The starting design is a 116-residue nanobody (VHH) that finds no reliable position on its target, a DUF192 domain-containing protein from Balneolaceae. However plausible they look, all structures and binding effects here are computed, not measured.

Target sequence: MNIKNKIYMLRYSLLILSLLVAACNGKGNEQSEQSESRQLDYTATVTFLDSSEQEIVTVRSAIADDDNSRSEGLMNVQNMPEDAGMLFIFDDETPRSFWMANTPLSLDILFVNSEMEIVRIHRNTSPYSHENIVSETPAKYVVEVNAGFTLNHDIREGMMIEYSLDSPQ

Starting nanobody: EVQLQASGGGLVQAGGSLRLSCAASRSIDDFLFSGWYRQAPGKQRELVASIFSDGTTNYPDSVKGRFAISRDNAENTVYLQMNSLKPEDTAVYYCNTVDREMRLFWGQGTQVTVSS

Backbone model:
Amino acid sequence: MNIKNKIYMLRYSLLILSLLVAACNGKGNEQSEQSESRQLDYTATVTFLDSSEQEIVTVRSAIADDDNSRSEGLMNVQNMPEDAGMLFIFDDETPRSFWMANTPLSLDILFVNSEMEIVRIHRNTSPYSHENIVSETPAKYVVEVNAGFTLNHDIREGMMIEYSLDSPQ
Amino acid sequence: EVQLQASGGGLVQAGGSLRLSCAASRSIDDFLFSGWYRQAPGKQRELVASIFSDGTTNYPDSVKGRFAISRDNAENTVYLQMNSLKPEDTAVYYCNTVDREMRLFWGQGTQVTVSS
Repeated sequence: MNIKNKIYMLRYSLLILSLLVAACNGKGNEQSEQSESRQLDYTATVTFLDSSEQEIVTVRSAIADDDNSRSEGLMNVQNMPEDAGMLFIFDDETPRSFWMANTPLSLDILFVNSEMEIVRIHRNTSPYSHENIVSETPAKYVVEVNAGFTLNHDIREGMMIEYSLDSPQ
Repeated sequence: EVQLQASGGGLVQAGGSLRLSCAASRSIDDFLFSGWYRQAPGKQRELVASIFSDGTTNYPDSVKGRFAISRDNAENTVYLQMNSLKPEDTAVYYCNTVDREMRLFWGQGTQVTVSS
């Protein structure tokens, strides 16, 4: 049984493999969605302080300081560096509510008052959730970091932060 | 500042309907989120309906298909239509809203009592 029969069996094996690949590709439009991740400009530094006001850790931070940037937040951000976050800056100090709508990352969300004190931490928020995430206590700033960050660094309510903006060009 | 006034509560028989109103002191076009919550005695407050500025709504399974949230921009009011009411829907109902600055405002409660 000759070379033709061996070639025929090899072609059937390749067809089976290509059918499996085609099935995966037919369902694989998720890869193109991952390439659409929004990129952030990290232009500030947020410093977390312990109860003795000594530095625990810093993050590089994007800034949300107007209605549009605050409403967008981390929407459609698929990946954020472990040592990065977003700082929300408001004009006043009042109870705040956030959500995870269109937000693929799980986050730790910290509400901060005008004295730079962390007044509320929500850890491990659910991606894409529409549930309110509330400060309950008035807040002037919000810091968002990757989920697990606050536990890994033992950051707790009542601790302080500070921030600095990078120098403009 | 936003003031919210919730109203429309009362006593109703099981299977009946009520419409709650949450009137705002400012244009509701500025609101990113509005929600209705309820709290029965000895229980935690729970969300029963929400609406985002894009018109997207959300309901827990306990009220889905019976409750409907809506907005009337001309009246600066958010409504909760409650149909097929059950005794377990008895609670104080609260509305809240979140504006474009992520500021959270609560209304006073309105009592809903569903009798068998």

Residues are numbered sequentially along each chain, not by an antibody scheme. Each trial mutates the baseline, meaning the best binder so far, and is compared with it.

Trial 1 makes Phe33Asp in CDR1 and Val98Ile in CDR3, and predicted affinity for the target is reduced. One mutation trades an aromatic ring for a small acid, and the other slightly enlarges a branched hydrophobic side chain. Neither design is placed reliably, so there are no contacts to explain the decline. The starting design remains the baseline.

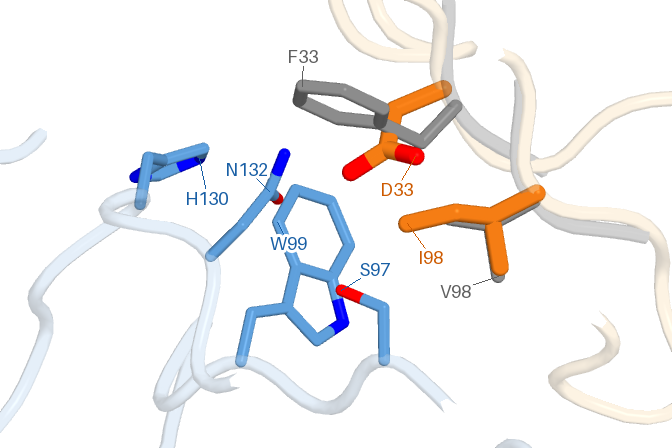
Phe33Asp and Val98Ile, with old side chains in gray, new ones in orange, and target residues Ser97, Trp99, His130 and Asn132 in blue. In every panel, a dashed line is a polar contact in that particular model; some don't hold up in repeat predictions, and the text doesn't count them.

Trial 2 pairs Asn58Tyr in CDR2 with Glu101Gln in CDR3, which on this prediction would make binding stronger. The nanobody now takes a definite position on a site made mostly of loops. Its Tyr58 rests against target His130, and the backbone of its Gln101 hydrogen-bonds to target Arg96. Tyrosine offers histidine a broad ring to lean on, while losing the glutamate may ease repulsion from the target's Asp67, Asp91 and Asp92. Either could account for the gain, and both enter the baseline.

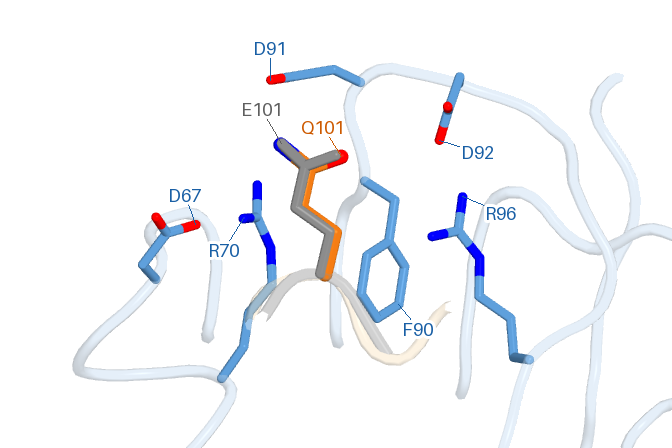
Glu101Gln with target Asp67, Arg70, Phe90, Asp91, Asp92 and Arg96.

If the binder takes on Arg100Glu and Met102Asp, as in trial 3, the complex is expected to form far less readily. In the baseline's CDR3, Arg100 lies against target Asp67. Met102 nestles among target Arg70, Ser71, Phe90, Phe98 and Trp99 and makes a main-chain hydrogen bond with the backbone of target Ser97. The variant loses its defined position. Putting one acid beside an aspartate and another in an aromatic pocket is probably costly, though the two effects cannot be separated.

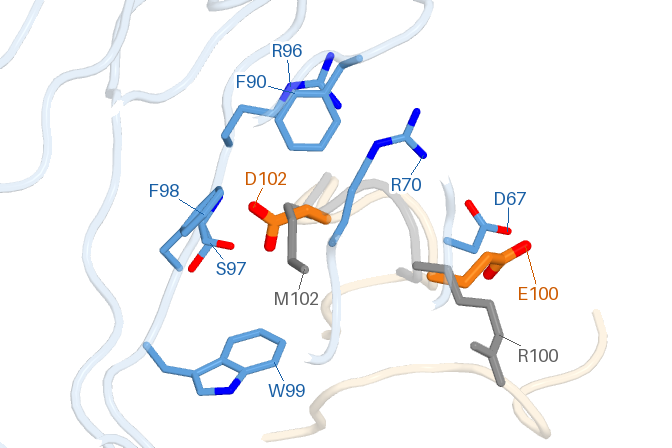
Arg100Glu and Met102Asp laid onto the baseline pose, with target Asp67, Arg70, Phe90, Phe98 and Trp99.

For Phe33His with Met102Gln in trial 4, the affinity prediction shows no real departure from the baseline. Binder Phe33 sits against target Trp99 and Asn132, which histidine only grazes. Gln102 keeps the backbone bond and the contacts with target Phe90 and Phe98 but gives up the rest of the pocket, and binder Arg100 leaves target Asp67. A neutral side chain of about methionine's length thus seems tolerable at 102. The baseline stays as it is.

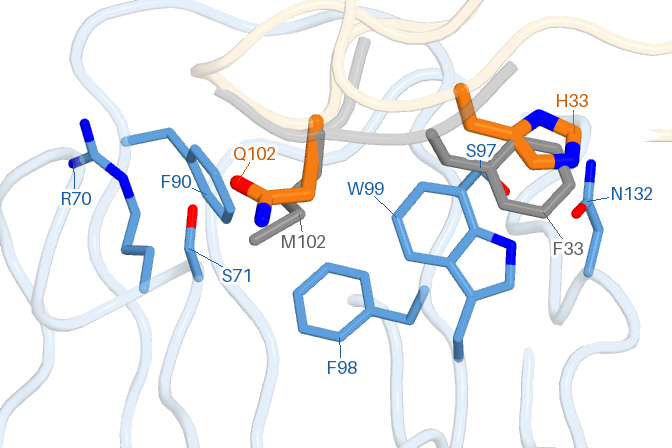
Phe33His and Met102Gln with target Phe90, Ser97, Phe98, Trp99 and Asn132.

Under Phe33Tyr and Arg103Phe in trial 5, computed affinity moves downward. The baseline's Arg103, in CDR3, forms a salt bridge with target Asp92 and touches Thr94, although it also lies near the target's positively charged Arg96. The variant has no dependable pose. Phenylalanine cannot make that bridge, but the hydroxyl added at binder position 33, next to target Trp99 and Asn132, could also contribute.

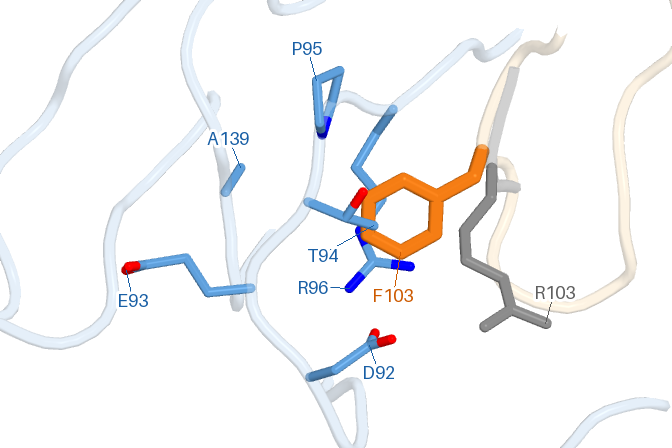
Arg103Phe overlaid on the baseline pose, with target Asp92, Thr94, Pro95 and Arg96.

After Phe52Tyr and Met102Thr in trial 6, modelled affinity is reduced. Binder Phe52, in CDR2, contacts target Trp99, Ala101 and His130 in the baseline, whereas the variant cannot be placed with confidence. Threonine is short and branched, and probably fills the methionine's pocket poorly. The extra polarity at 52 may share the blame.

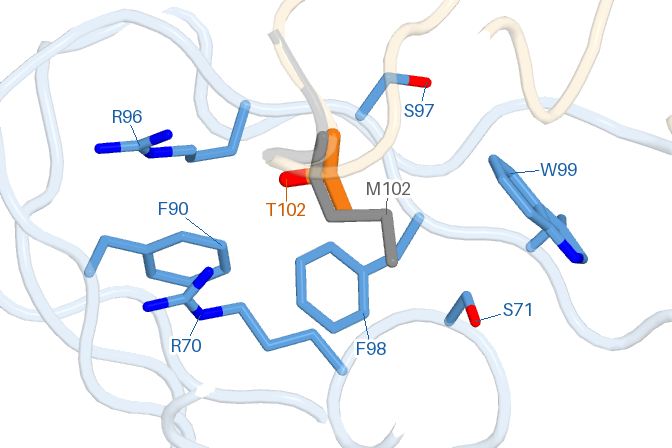
Met102Thr laid onto the baseline pose, with target Arg70, Ser71, Phe90, Phe98 and Trp99.

Trial 7 combines Asp54Leu and Gln101Tyr, which are predicted to make binding much weaker. Binder Asp54, in CDR2, has no lasting contact to lose, and Gln101 holds target Arg96 through its backbone, which tyrosine could in principle do too. Yet the variant has no settled position. A bulky ring may fit badly at 101, but the contacts do not explain so large a drop.

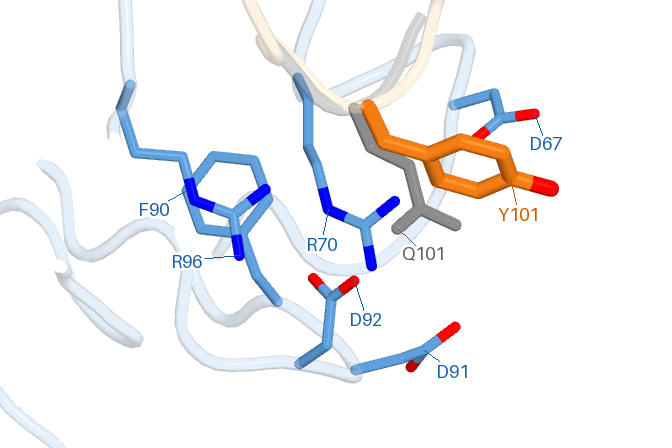
Gln101Tyr overlaid on the baseline pose, with target Arg70, Phe90, Asp91, Asp92 and Arg96.

With Asn96Thr and Arg103Asn in trial 8, the complex is expected to form less readily. Binder Asn96 only brushes target Asn132 in the baseline, so the more obvious loss is the salt bridge from Arg103 to target Asp92. Asparagine is polar but has neither arginine's charge nor its reach. This reading is tentative, since two residues change and the variant's pose is uncertain.

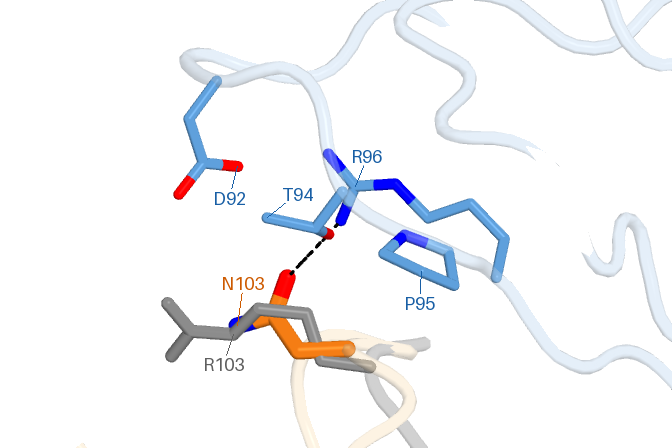
Arg103Asn with target Asp92, Thr94, Pro95 and Arg96.

Trial 9 makes Arg103Gly alone, and the computed verdict on affinity is a steep decline from the baseline. The side chain that meets target Asp92 and Thr94 is gone, and no reliable pose remains. This time the loss belongs to position 103. Glycine may also loosen the CDR3 backbone right beside binder Met102 and its hydrogen bond to target Ser97.

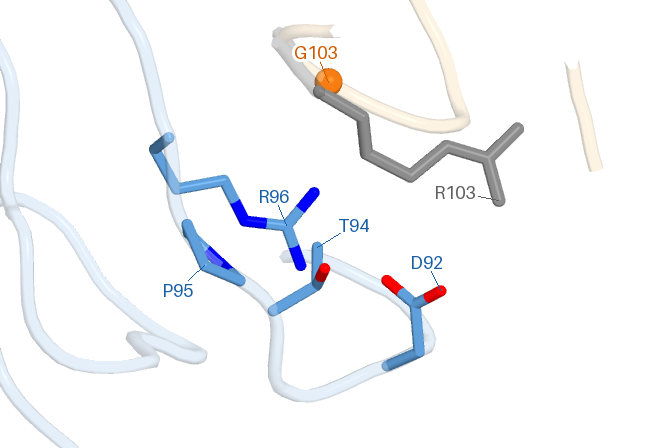
Arg103Gly laid onto the baseline pose, with target Asp92, Thr94, Pro95 and Arg96.

Under Arg103Tyr, the only mutation in trial 10, predicted affinity moves downward. Tyrosine supplies bulk and a hydrogen-bonding group, but it cannot pair charges with target Asp92, and the binder's placement again becomes uncertain. The drop is smaller than with glycine, which suggests that having a side chain helps but does not replace arginine's charge.

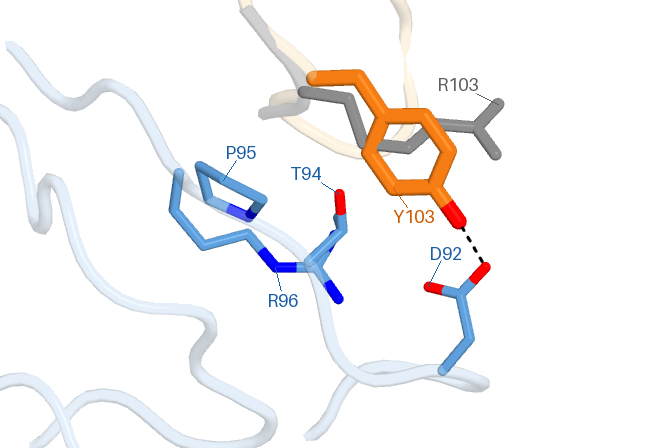
Arg103Tyr with target Asp92, Thr94, Pro95 and Arg96.

After Tyr58His and Arg103Asp in trial 11, computed affinity is greatly reduced. The variant has no trustworthy pose. In the baseline arrangement, binder Asp103 would face target Asp92 and turn attraction into repulsion, apparently without enough compensation from target Arg96. Shrinking the ring that meets target His130 may add to the cost. The design from trial 2 is still the baseline.

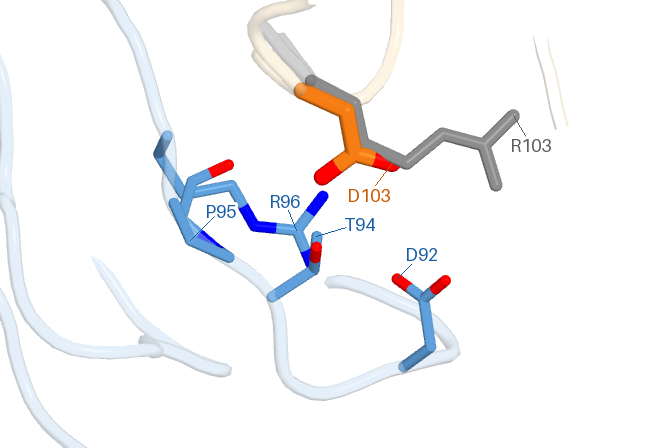
Arg103Asp overlaid on the baseline pose, with target Asp92, Thr94, Pro95 and Arg96.

Trial 12 introduces Asp29Ser and Gln101Arg, which on this prediction would leave binding about the same. Binder position 29, in CDR1, has no steady contact before or after. Arg101 keeps the backbone bond to target Arg96 and gains a salt bridge with target Asp91. However, it also approaches the like charge of target Arg70, and binder Met102 loses touch with target Trp99. These effects plausibly cancel, and neither mutation is kept.

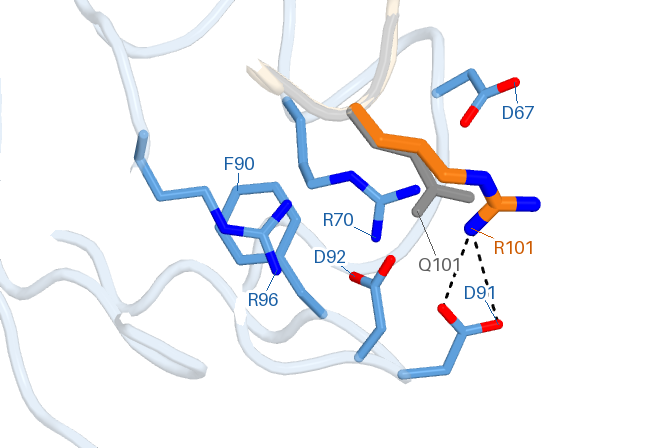
Gln101Arg with target Asp67, Arg70, Asp91, Asp92 and Arg96.

If the binder undergoes Phe33Trp and Arg100Phe, as in trial 13, the complex is predicted to form more readily. Both positions keep their target partners, Trp99 and Asn132 for position 33 and Asp67 for position 100. Elsewhere, the binder's framework Tyr37 gains hydrogen bonds to target Glu131 and the backbone of Asn132, which it also lies against, while binder Phe52 parts from target His130.

The larger indole may cover target Trp99 better. The old Arg100 touches target Asp67 without a salt bridge, so a ring may serve at least as well there. Neither mutation is isolated in this trial, and both carry forward.

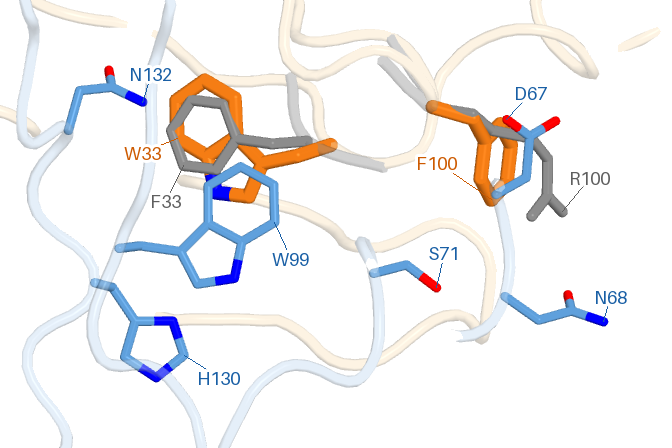
Phe33Trp and Arg100Phe with target Asp67, Ser71, Trp99, His130 and Asn132.

For Leu104Pro in trial 14, the affinity prediction is an improvement over the baseline. Leucine at this CDR3 position reaches only target Ser97, whereas proline lies along Pro95, Arg96 and Ser97. Binder Gln101 also gains a hydrogen bond to target Asp91, though Tyr37 loses its bond to target Glu131. Proline's compact ring may fit the target loop closely while holding CDR3 in a useful shape. It joins the baseline.

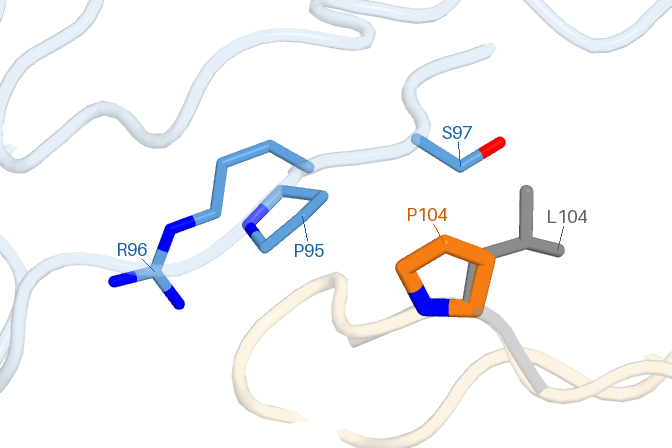
Leu104Pro, with the old binder laid onto the new pose, beside target Pro95, Arg96 and Ser97.

Under Leu32Arg in trial 15, modelled affinity moves downward. Binder Leu32, in CDR1, rests on target Ser71. Arginine keeps that contact and adds a hydrogen bond to the serine's backbone, so the contacts do not account for the decline. One possibility is that drawing a charged group partly out of water costs more than the bond returns. Leucine stays.

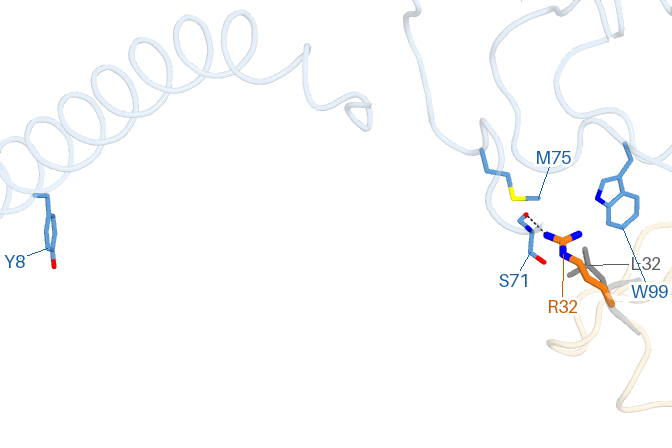
Leu32Arg with target Tyr8, Ser71, Met75 and Trp99.

Trial 16 restores two starting residues through Phe100Arg and Gln101Glu, which are predicted to make binding weaker. The pose shifts, although binder position 100 still meets target Asp67. Glu101 retains the backbone bond to target Arg96 but loses glutamine's hydrogen bond and close fit with target Asp91, and it sits near the target's Asp67 and Asp92. Repulsion among these acids would agree with trial 2, though losing the ring at 100 may matter too. Neither reversal is kept.

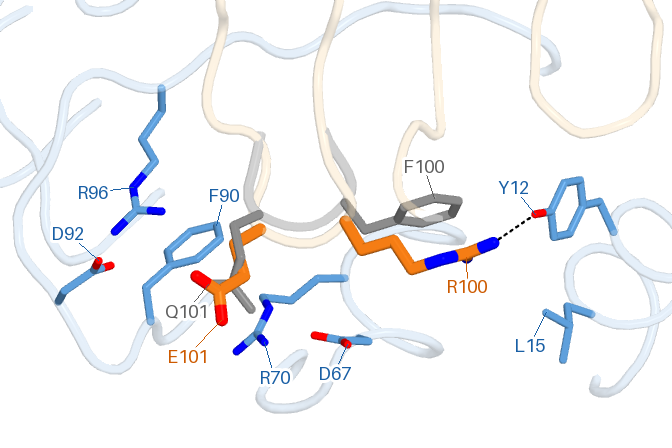
Phe100Arg and Gln101Glu with target Asp67, Arg70, Phe90, Asp92 and Arg96.

With Pro104Asp in trial 17, the complex is expected to form about as readily as before. Aspartate touches only target Ser97, giving up Pro95 and Arg96. Leucine has that same single partner yet fares worse than proline, so the wider contact cannot fully explain trial 14. A compact side chain may be what counts at 104. The baseline retains proline.

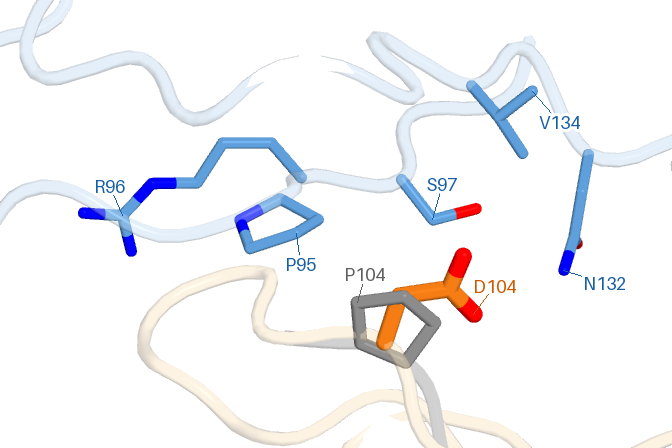
Pro104Asp with target Pro95, Arg96, Ser97, Asn132 and Val134.

Trial 18 makes Ser34Met in CDR1, and the computed verdict on affinity is an improvement over the baseline. Neither residue touches the target consistently, and binder Arg103 loses its contact with target Thr94, so the interface offers no direct explanation. Methionine might fill space within the nanobody and steady its binding loops. The mutation is kept.

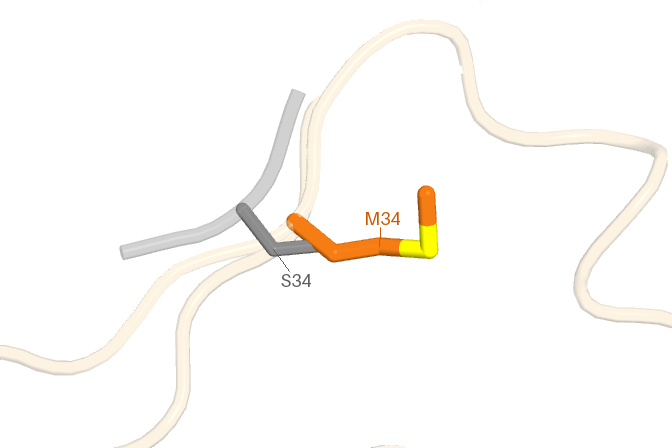
Ser34Met, with no target residue close enough to be drawn.

The best design overall is the one from trial 18, which is predicted to bind far better than the start. It carries Phe33Trp, Ser34Met, Asn58Tyr, Arg100Phe, Glu101Gln and Leu104Pro, and its interface is modelled with confidence.

Final nanobody: EVQLQASGGGLVQAGGSLRLSCAASRSIDDFLWMGWYRQAPGKQRELVASIFSDGTTYYPDSVKGRFAISRDNAENTVYLQMNSLKPEDTAVYYCNTVDFQMRPFWGQGTQVTVSS

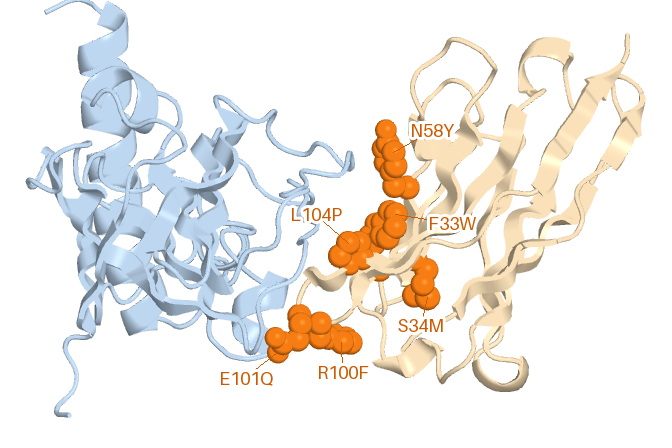
The whole final complex, with the target in pale blue, the binder in pale orange and the side chains that differ from the start as orange spheres.

Against this target, the predictions favor a CDR3 that runs along the stretch from target Phe90 to Trp99, held by backbone hydrogen bonds from binder positions 101 and 102. At 101 they favor glutamine, a neutral hydrogen-bonding partner for target Asp91, with arginine apparently tolerated. Position 102 suits a long, uncharged side chain such as methionine, reaching target Phe90 and Phe98. Position 103 calls for arginine opposite target Asp92, as every variant that replaces it fares worse. At 104, proline and aspartate do about equally well.

The predictions also favor hydrophobic and aromatic cover for target Trp99, supplied by binder Leu32, Trp33, Phe52 and Val98, and for target His130, supplied by binder Leu47 and Tyr58. Binder Tyr37 and Asn96 hydrogen-bond to target Asn132, Phe100 rests on target Asp67, and Met34 seems to help indirectly.

The clearest things to avoid in the binder are losing Arg103 and placing arginine at 32. Acids at positions 100 to 103, tyrosine at 101 and short side chains at 102 also go with weaker predicted binding, although that evidence comes from paired mutations.